User: A tryptophan beside the catalytic cysteines marks this site on bacterial thioredoxin, and a nanobody is the binder.

Target: MATIDVTDSTFEATVLKSDKPVLVDFWADWCGPCKQLSPVVEELSDKYEGQMVFAKIDTNANTATPMNYQVMALPTLLVFKDGQVVNQITGATTKAKLVQAIEGSL

Starting nanobody: QVQLVESGGGLVQAGGSLRLSCAASGFTSSDSVFHWYRQAPGKEREWVAAINWSDGSTHYADSVKGRFTISRDNAKNTVYLQMNSLKPEDTAVYYCNVWRLIGGLYYEMYWGQGTQVTVSS

Co-folded model of the target and the binder:
């Protein structure tokens, strides 16, 4: 298990200044599709350990980051590389599509 | 078409009460999660309370527990925030926010325009 909880205050250091690509999982505890996606993200965080950082951010408690990146849907996954968004997945998705997005961002 | 209209804000003395309303239109609330947020001048927008429309469950930030109550009126498609024992630090623009479940696949989010609450000492 390799996912890291980030907040509005830790986002820059953990995500934007990372020397590895970072996948950020935007979620909320009432979001059924988010809960369905969570085990897949955890599995992939183990598979790509050392190649990509996997972070998650609770959109109930943290509003600035979702607003700054115009995250208007849940679940949303953003992939950051060198401080910039290089990929985005919104809504329910498959493990295969998620692997494709991760591999394309390495 | 989705609209959230907040009302009920105003000026009140410390220790007083206000009731905010968020009237929703353009959608059916049945799978929606409503929130109240607030933003004081120079500060980040902060979460205050939530209600899940489907089961009526409610959640509150620690700073407002025991003083604020979120509720709903199904017939009017409206969410309320009852604010009691108000303090000057409750002064803020209060925003209504809703997440709608679309096709069982994802939630889509909308904000209201906000209503000002000012608590004088």
């Amino acid at each position: 298990m390799a996912t890291i909880d980030v907040t509005d205050s830790t986002f820059e250091a953990t995500v934007l200044k990372s020397d590895k690509p970072v996948l950020v999982d935007f979620w909320a505890d009432w979001c059924g599709p988010c809960k369905q996606l969570s085990p897949v993200v955890e599995e992939l965080s183990d598979k790509y350990e050392g190649q990509m950082v996997f972070a998650k951010i609770d959109t109930n408690a943290n509003t600035a980051t979702p607003m700054n990146y115009q995250v208007m849907a849940l679940p949303t996954l953003l992939v950051f590389k060198d401080g910039q968004v290089v990929n985005q997945i919104t809504g329910a998705t498959t493990k295969a599509k998620l692997v494709q997005a991760i591999e394309g961002s390495l | 078409q989705v609209q959230l209209v907040e009302s009920g804000g105003g000026l009140v003395q410390a220790g007083g009460s206000l009731r905010l309303s968020c009237a929703a239109s353009g959608f059916t609330s049945s799978d929606s999660v409503f929130h109240w947020y607030r933003q004081a001048p120079g500060k980040e927008r902060e979460w205050v309370a939530a209600i899940n429309w489907s089961d009526g469950s409610t959640h509150y930030a620690d700073s407002v527990k025991g003083r604020f109550t979120i509720s709903r009126d199904n017939a009017k498609n409206t969410v309320y925030l009852q604010m009691n024992s108000l303090k000057p630090e409750d002064t803020a623009v209060y925003y209504c926010n809703v997440w709608r479940l679309i096709g069982g696949l994802y939630y889509e989010m909308y904000w209201g325009q906000g209503t000002q609450v000012t608590v004088s000492s």

How do they meet?

Expert: With each chain numbered sequentially, not by an antibody scheme, that tryptophan is target W30. Binder V33 and H35 in CDR1 and W99 and Y107 in CDR3 lie against it. All structures and outcomes here are computed predictions, untested by experiment. Each variant is compared with its parent, the best design so far.

User: How does G104A+L105I+Y106H+M109R alter recognition of the target?

Expert: Predicted recognition worsens, so the parent stays. In CDR3, I105 gains packing and a backbone hydrogen bond with target A92, while H106 and R109 preserve contacts with target G91 and M72. These contacts do not explain the decline.

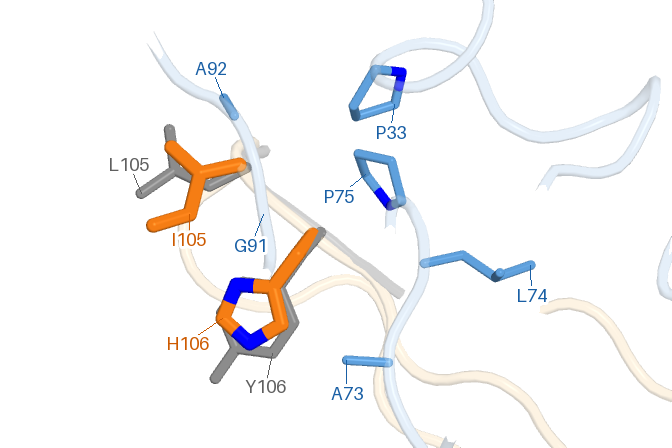
Y106H and L105I near target P33, G91 and A92, with old side chains gray, new ones orange and target residues blue. Here and below, any dashes link polar atoms that lie close in one sampled model; only those that persist from model to model count as bonds in the text.

User: Is binding tighter, looser or the same with V33L+Y106M+Y107H+E108Y?

Expert: Much looser, by prediction, and the edits are dropped. In the parent, these positions meet target residues including W30, L74 and G91. The variant cannot be placed reliably, and no single edit can be blamed.

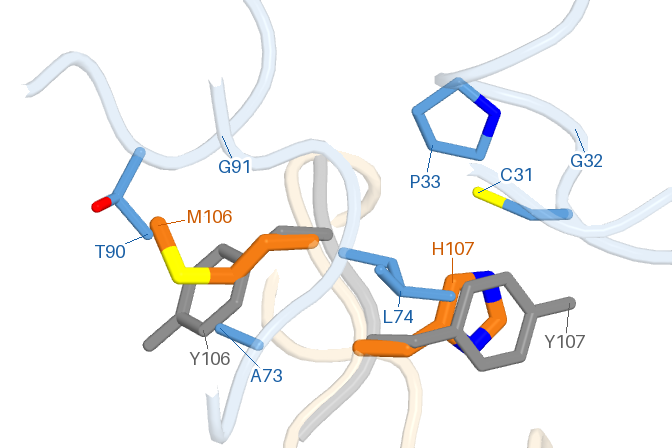
Y107H and Y106M near target P33, L74 and G91.

User: Does Y107H alone disrupt association?

Expert: No, predicted association is greatly promoted, making this the parent. Y107 lies against target W30, C31 and P33 and bonds to the backbone of target L74, whereas H107 only grazes target M72 and A73.

The binder shifts: its W47 reaches target N60 and its H59 hydrogen-bonds to target D29, while its M109 releases target M72 and its Y37 stops packing against target T63. The gain probably comes from this rearrangement more than from histidine's own contacts.

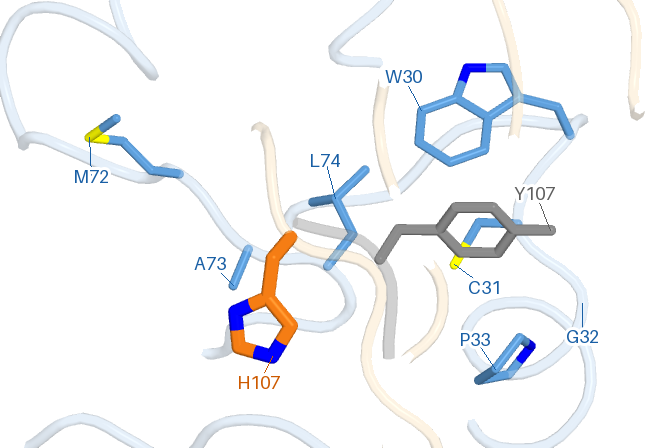
Y107H with target W30, P33, M72 and A73.

User: How does L105A fare against the parent?

Expert: It is predicted to fare better and is carried forward. The CDR3 leucine rests on target A73, L74, P75, T90 and G91, whereas alanine just brushes L74 and G91. Binder H107 now settles against target A73, so less bulk may let the loop seat better.

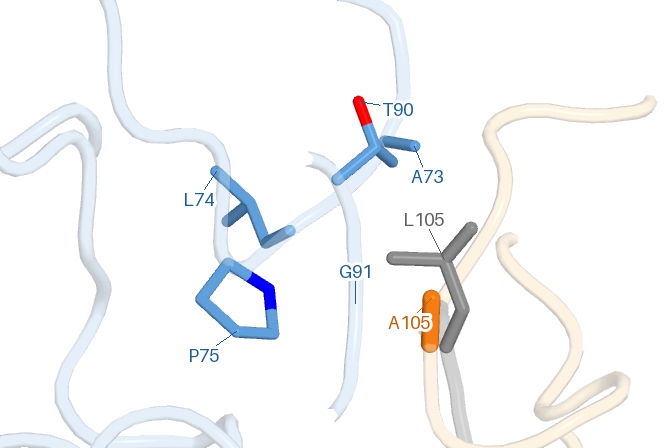
L105A beside target L74, P75 and G91.

User: What does S29P+S54D+H107R+E108N do to recognition?

Expert: Modelled recognition improves, and all four edits enter the parent. Binder positions 29 in CDR1 and 54 in CDR2 make no lasting contact before or after. R107 trades histidine's packing against target A73 for glancing contacts. N108 keeps the backbone hydrogen bond to target M72 and adds packing there, which may help, though no edit is isolated.

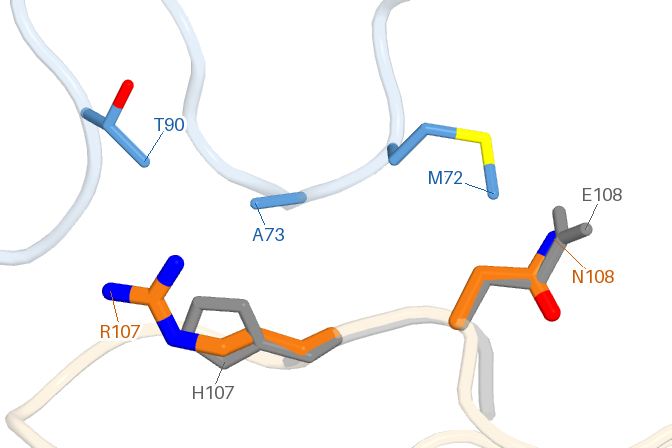
H107R and E108N near target M72, A73 and T90.

User: Give a verdict on H35G: tighter, looser or the same?

Expert: Looser in the prediction, so H35 stays. Glycine removes this CDR1 contact with target W30, and binder W99 and N108 lose their packing against target M72. A side chain here seems to support the neighbouring interface too.

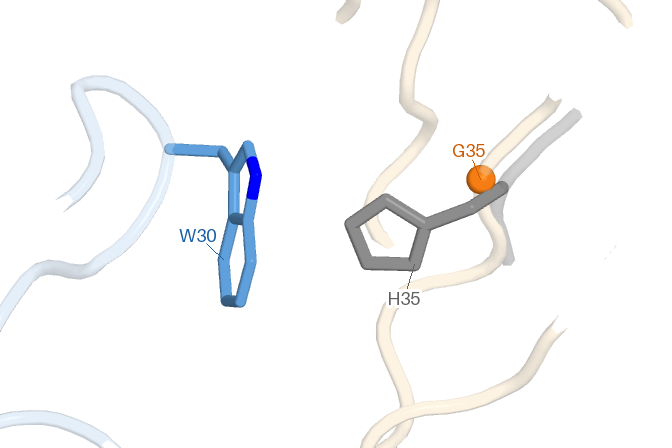
H35G beside target W30.

User: Does V33H disrupt association?

Expert: Yes, computed association weakens, and V33 remains. Histidine still meets target W30, but binder A50 loses its contact with that ring. A larger, polar residue may fit this nonpolar cluster poorly.

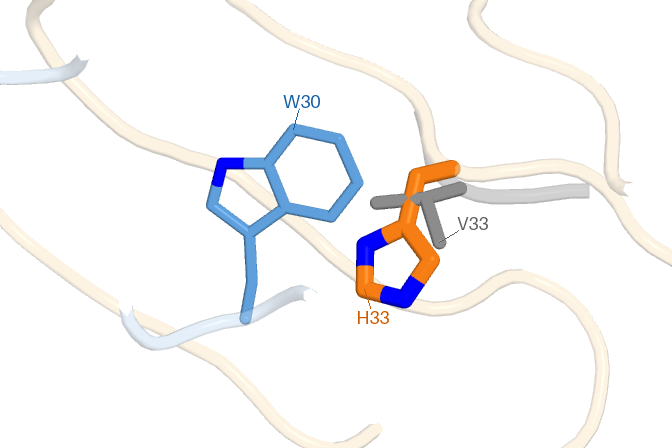
V33H beside target W30.

User: How does H59K compare with the parent?

Expert: It is expected to fare worse and is dropped. Both CDR2 residues lie against target D29 and W30, but lysine brings a positive charge near target K35, suggesting repulsion.

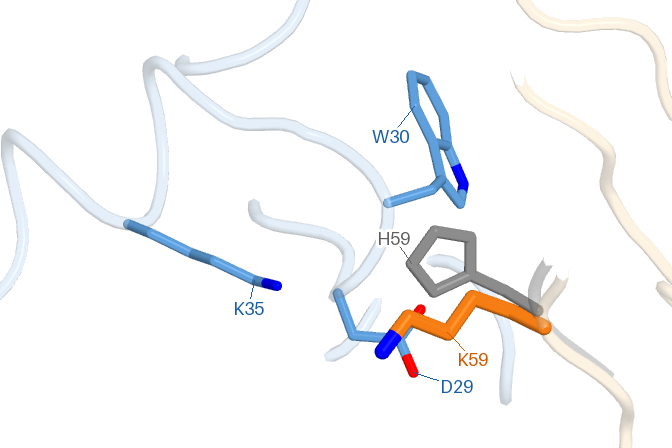
H59K with target D29, W30 and K35.

User: How does V33I alter recognition?

Expert: Predicted recognition is essentially unchanged, so valine stays. Isoleucine, also branched and nonpolar, maintains the contact with target W30. Binder E44 comes near the similarly charged target D8, without evident net cost.

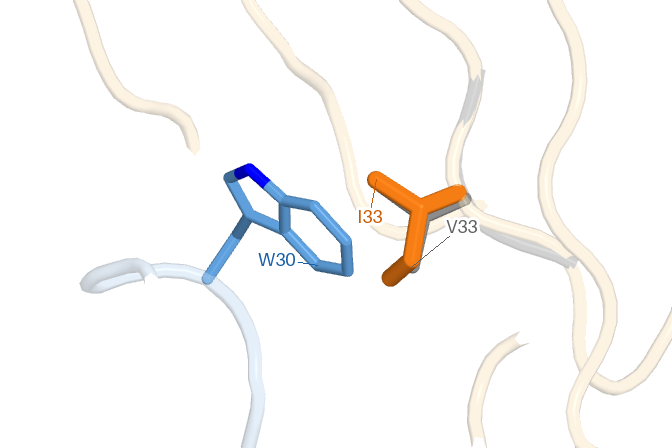
V33I beside target W30.

User: Tighter, looser or the same for L101F+Y106I+R107I+N108W?

Expert: Predicted binding is far looser, and the parent stands. Its L101 and R107 touch the target lightly, and its N108 holds target M72. Its Y106 occupies the place Y107 has in the starting design, against target W30, C31 and P33, with a backbone hydrogen bond to target L74. The variant has no dependable placement. Losing that tyrosine could matter, but four CDR3 residues change together.

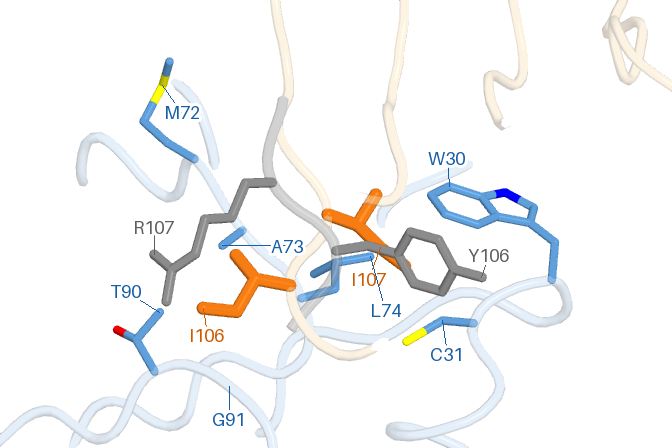
Y106I and R107I near target W30, M72 and L74.

User: Does A50I disrupt association?

Expert: Yes, severely in the model, so alanine is retained. Either CDR2 residue touches target W30, leaving the loss unexplained by contacts alone. There may be too little room for isoleucine.

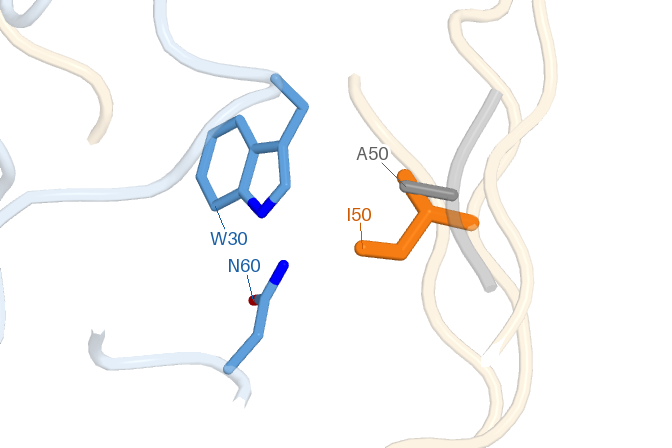
A50I with target W30 and N60.

User: How does N108G fare?

Expert: Far worse, by prediction, and N108 stays. The backbone hydrogen bond to target M72 survives, but the packing against it disappears. Glycine may also make CDR3 too flexible.

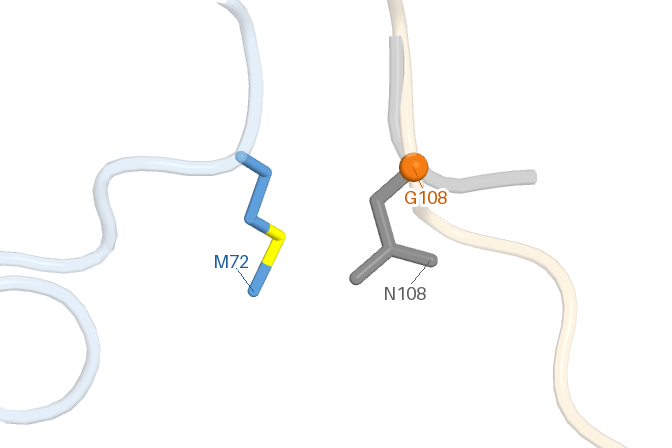
N108G beside target M72.

User: What happens to recognition with M109L?

Expert: Computed recognition is about the same, so the parent is kept. Neither residue has a lasting target contact at this CDR3 position, which probably explains the tolerance.

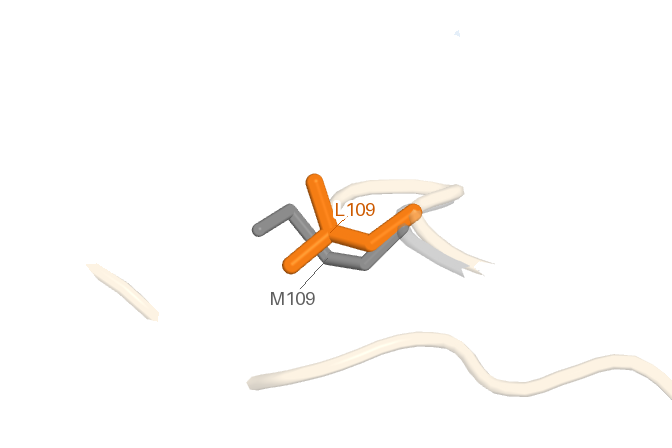
M109L, with no target residue close enough to draw.

User: What is the verdict on H35F+A50G+G104T+Y106Q?

Expert: Much looser binding is predicted, and none is kept. Parent H35, A50 and Y106 all touch target W30, while its G104 bonds to the backbone of target A92. The variant finds no convincing position, perhaps because so much changes around the tryptophan, though the edits cannot be separated.

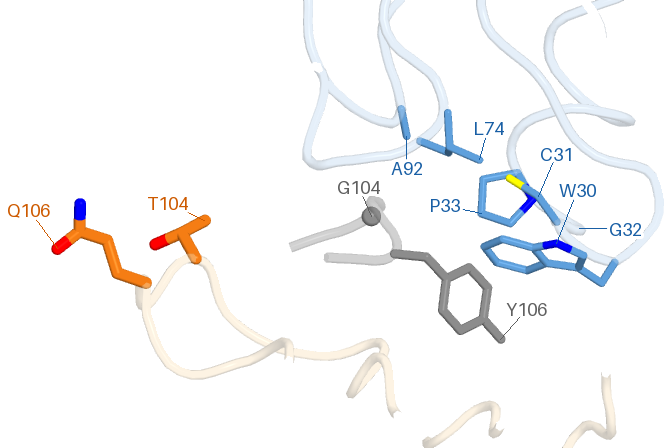
Y106Q and G104T laid onto the parent's pose, near target W30, P33 and A92.

User: Does H35N+A50F+H59R+G104Y disrupt association?

Expert: Yes, modelled association suffers greatly, and the parent stays. R59 forms a salt bridge with target D29, Y104 adds packing to its backbone bond with target A92, and binder Y37 rests against target T63. However, N35 now only skims target W30, and binder N108 loses its packing against target M72. F50 still touches target W30 and might crowd it, but the cause is not isolated.

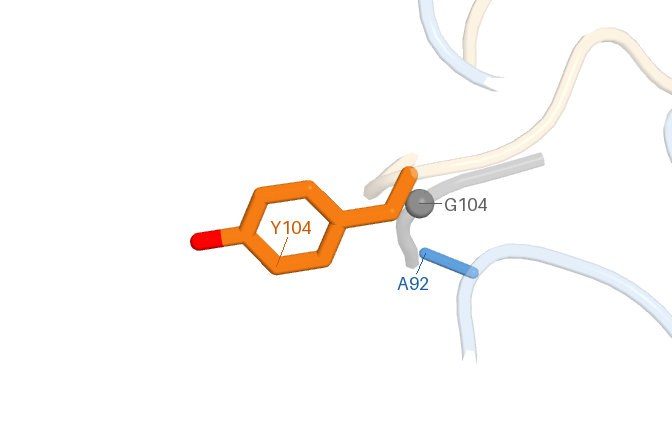
G104Y beside target A92.

User: How does Y106R fare against the parent?

Expert: It is predicted to fare far worse, so Y106 remains. Tyrosine covers target W30, C31 and P33, while the arginine variant cannot be placed with confidence. A flexible, charged chain probably cannot replace an aromatic ring on this nonpolar patch.

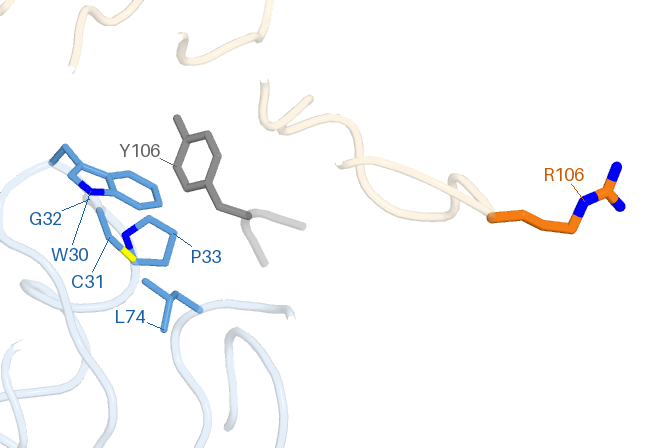
Y106R laid onto the parent's pose, near target W30, C31 and P33.

User: How does H35L alter recognition?

Expert: Expected recognition hardly changes, and histidine stays. Leucine also rests against target W30. Given the glycine result, filling this space seems more important than histidine's polarity.

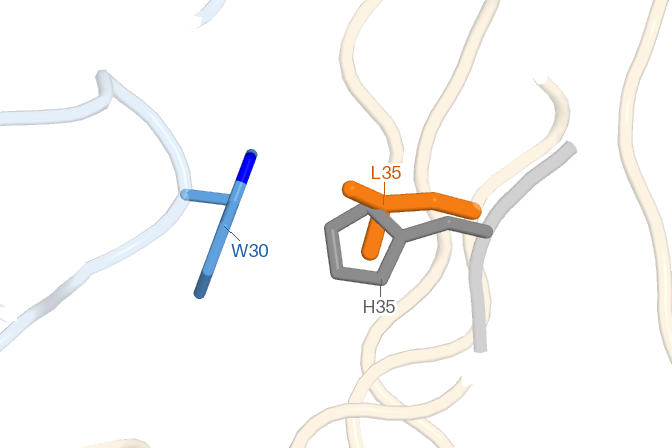
H35L beside target W30.

User: Tighter, looser or the same with R107H?

Expert: About the same in the prediction, so arginine stays. Histidine replaces light contacts with target M72, A73 and T90 by closer packing against A73. This suggests that the earlier four-edit gain does not depend on arginine.

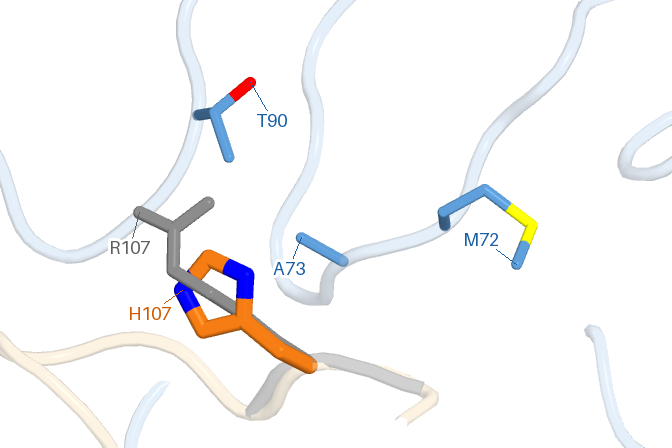
R107H near target M72, A73 and T90.

User: Does S57D disrupt association?

Expert: No, predicted association is practically unaffected, and the edit is not adopted. Neither serine nor aspartate steadily engages the target from this CDR2 position.

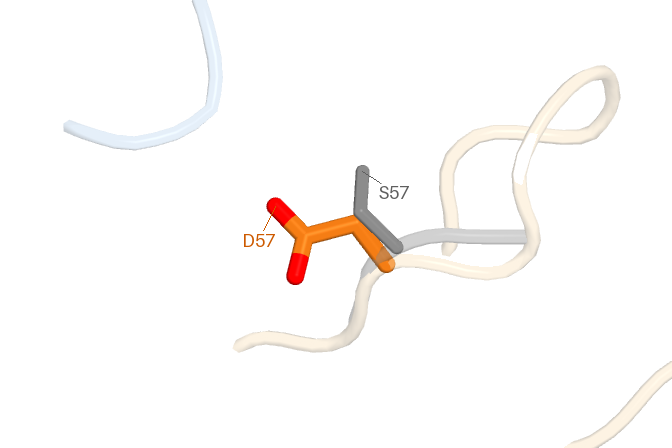
S57D, with no target residue close enough to draw.

User: Which design is best overall?

Expert: The one carrying S29P+S54D+L105A+Y107R+E108N relative to the start. It is predicted to fare far better than the starting nanobody, with a confidently modelled interface.

Final nanobody: QVQLVESGGGLVQAGGSLRLSCAASGFTPSDSVFHWYRQAPGKEREWVAAINWDDGSTHYADSVKGRFTISRDNAKNTVYLQMNSLKPEDTAVYYCNVWRLIGGAYRNMYWGQGTQVTVSS

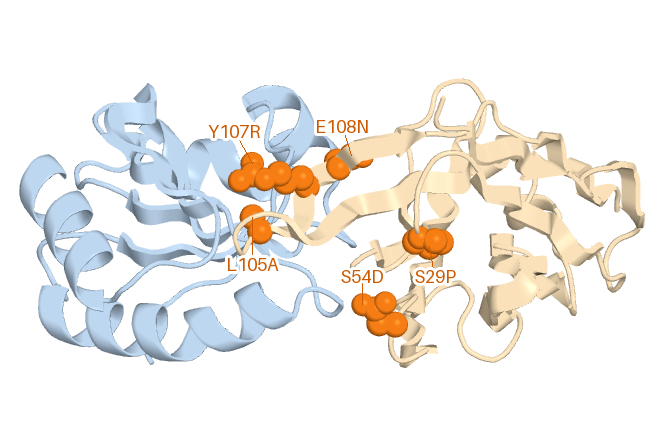
The final complex, with the target pale blue, the binder pale orange and side chains that differ from the start as orange spheres.

User: What does this target want from a binder?

Expert: The predictions favor a close fit around target W30, supplied by binder V33, H35, W47, A50, H59, W99 and Y106. On the binder, they prefer valine or isoleucine at 33, histidine or leucine at 35, a small alanine at 50, histidine over lysine at 59, and an aromatic tyrosine at 106.

Binder G104, Y106 and N108 secure CDR3 through backbone hydrogen bonds to target A92, L74 and M72, respectively, and framework R45 bonds to target T63. The loop does better with alanine than leucine at 105, histidine or arginine instead of tyrosine at 107, and a side chain at 108 that rests against target M72, as asparagine does.

The predictions argue against glycine at binder 35 or 108, histidine at 33, bulk at 50, arginine at 106, and a lysine near target K35.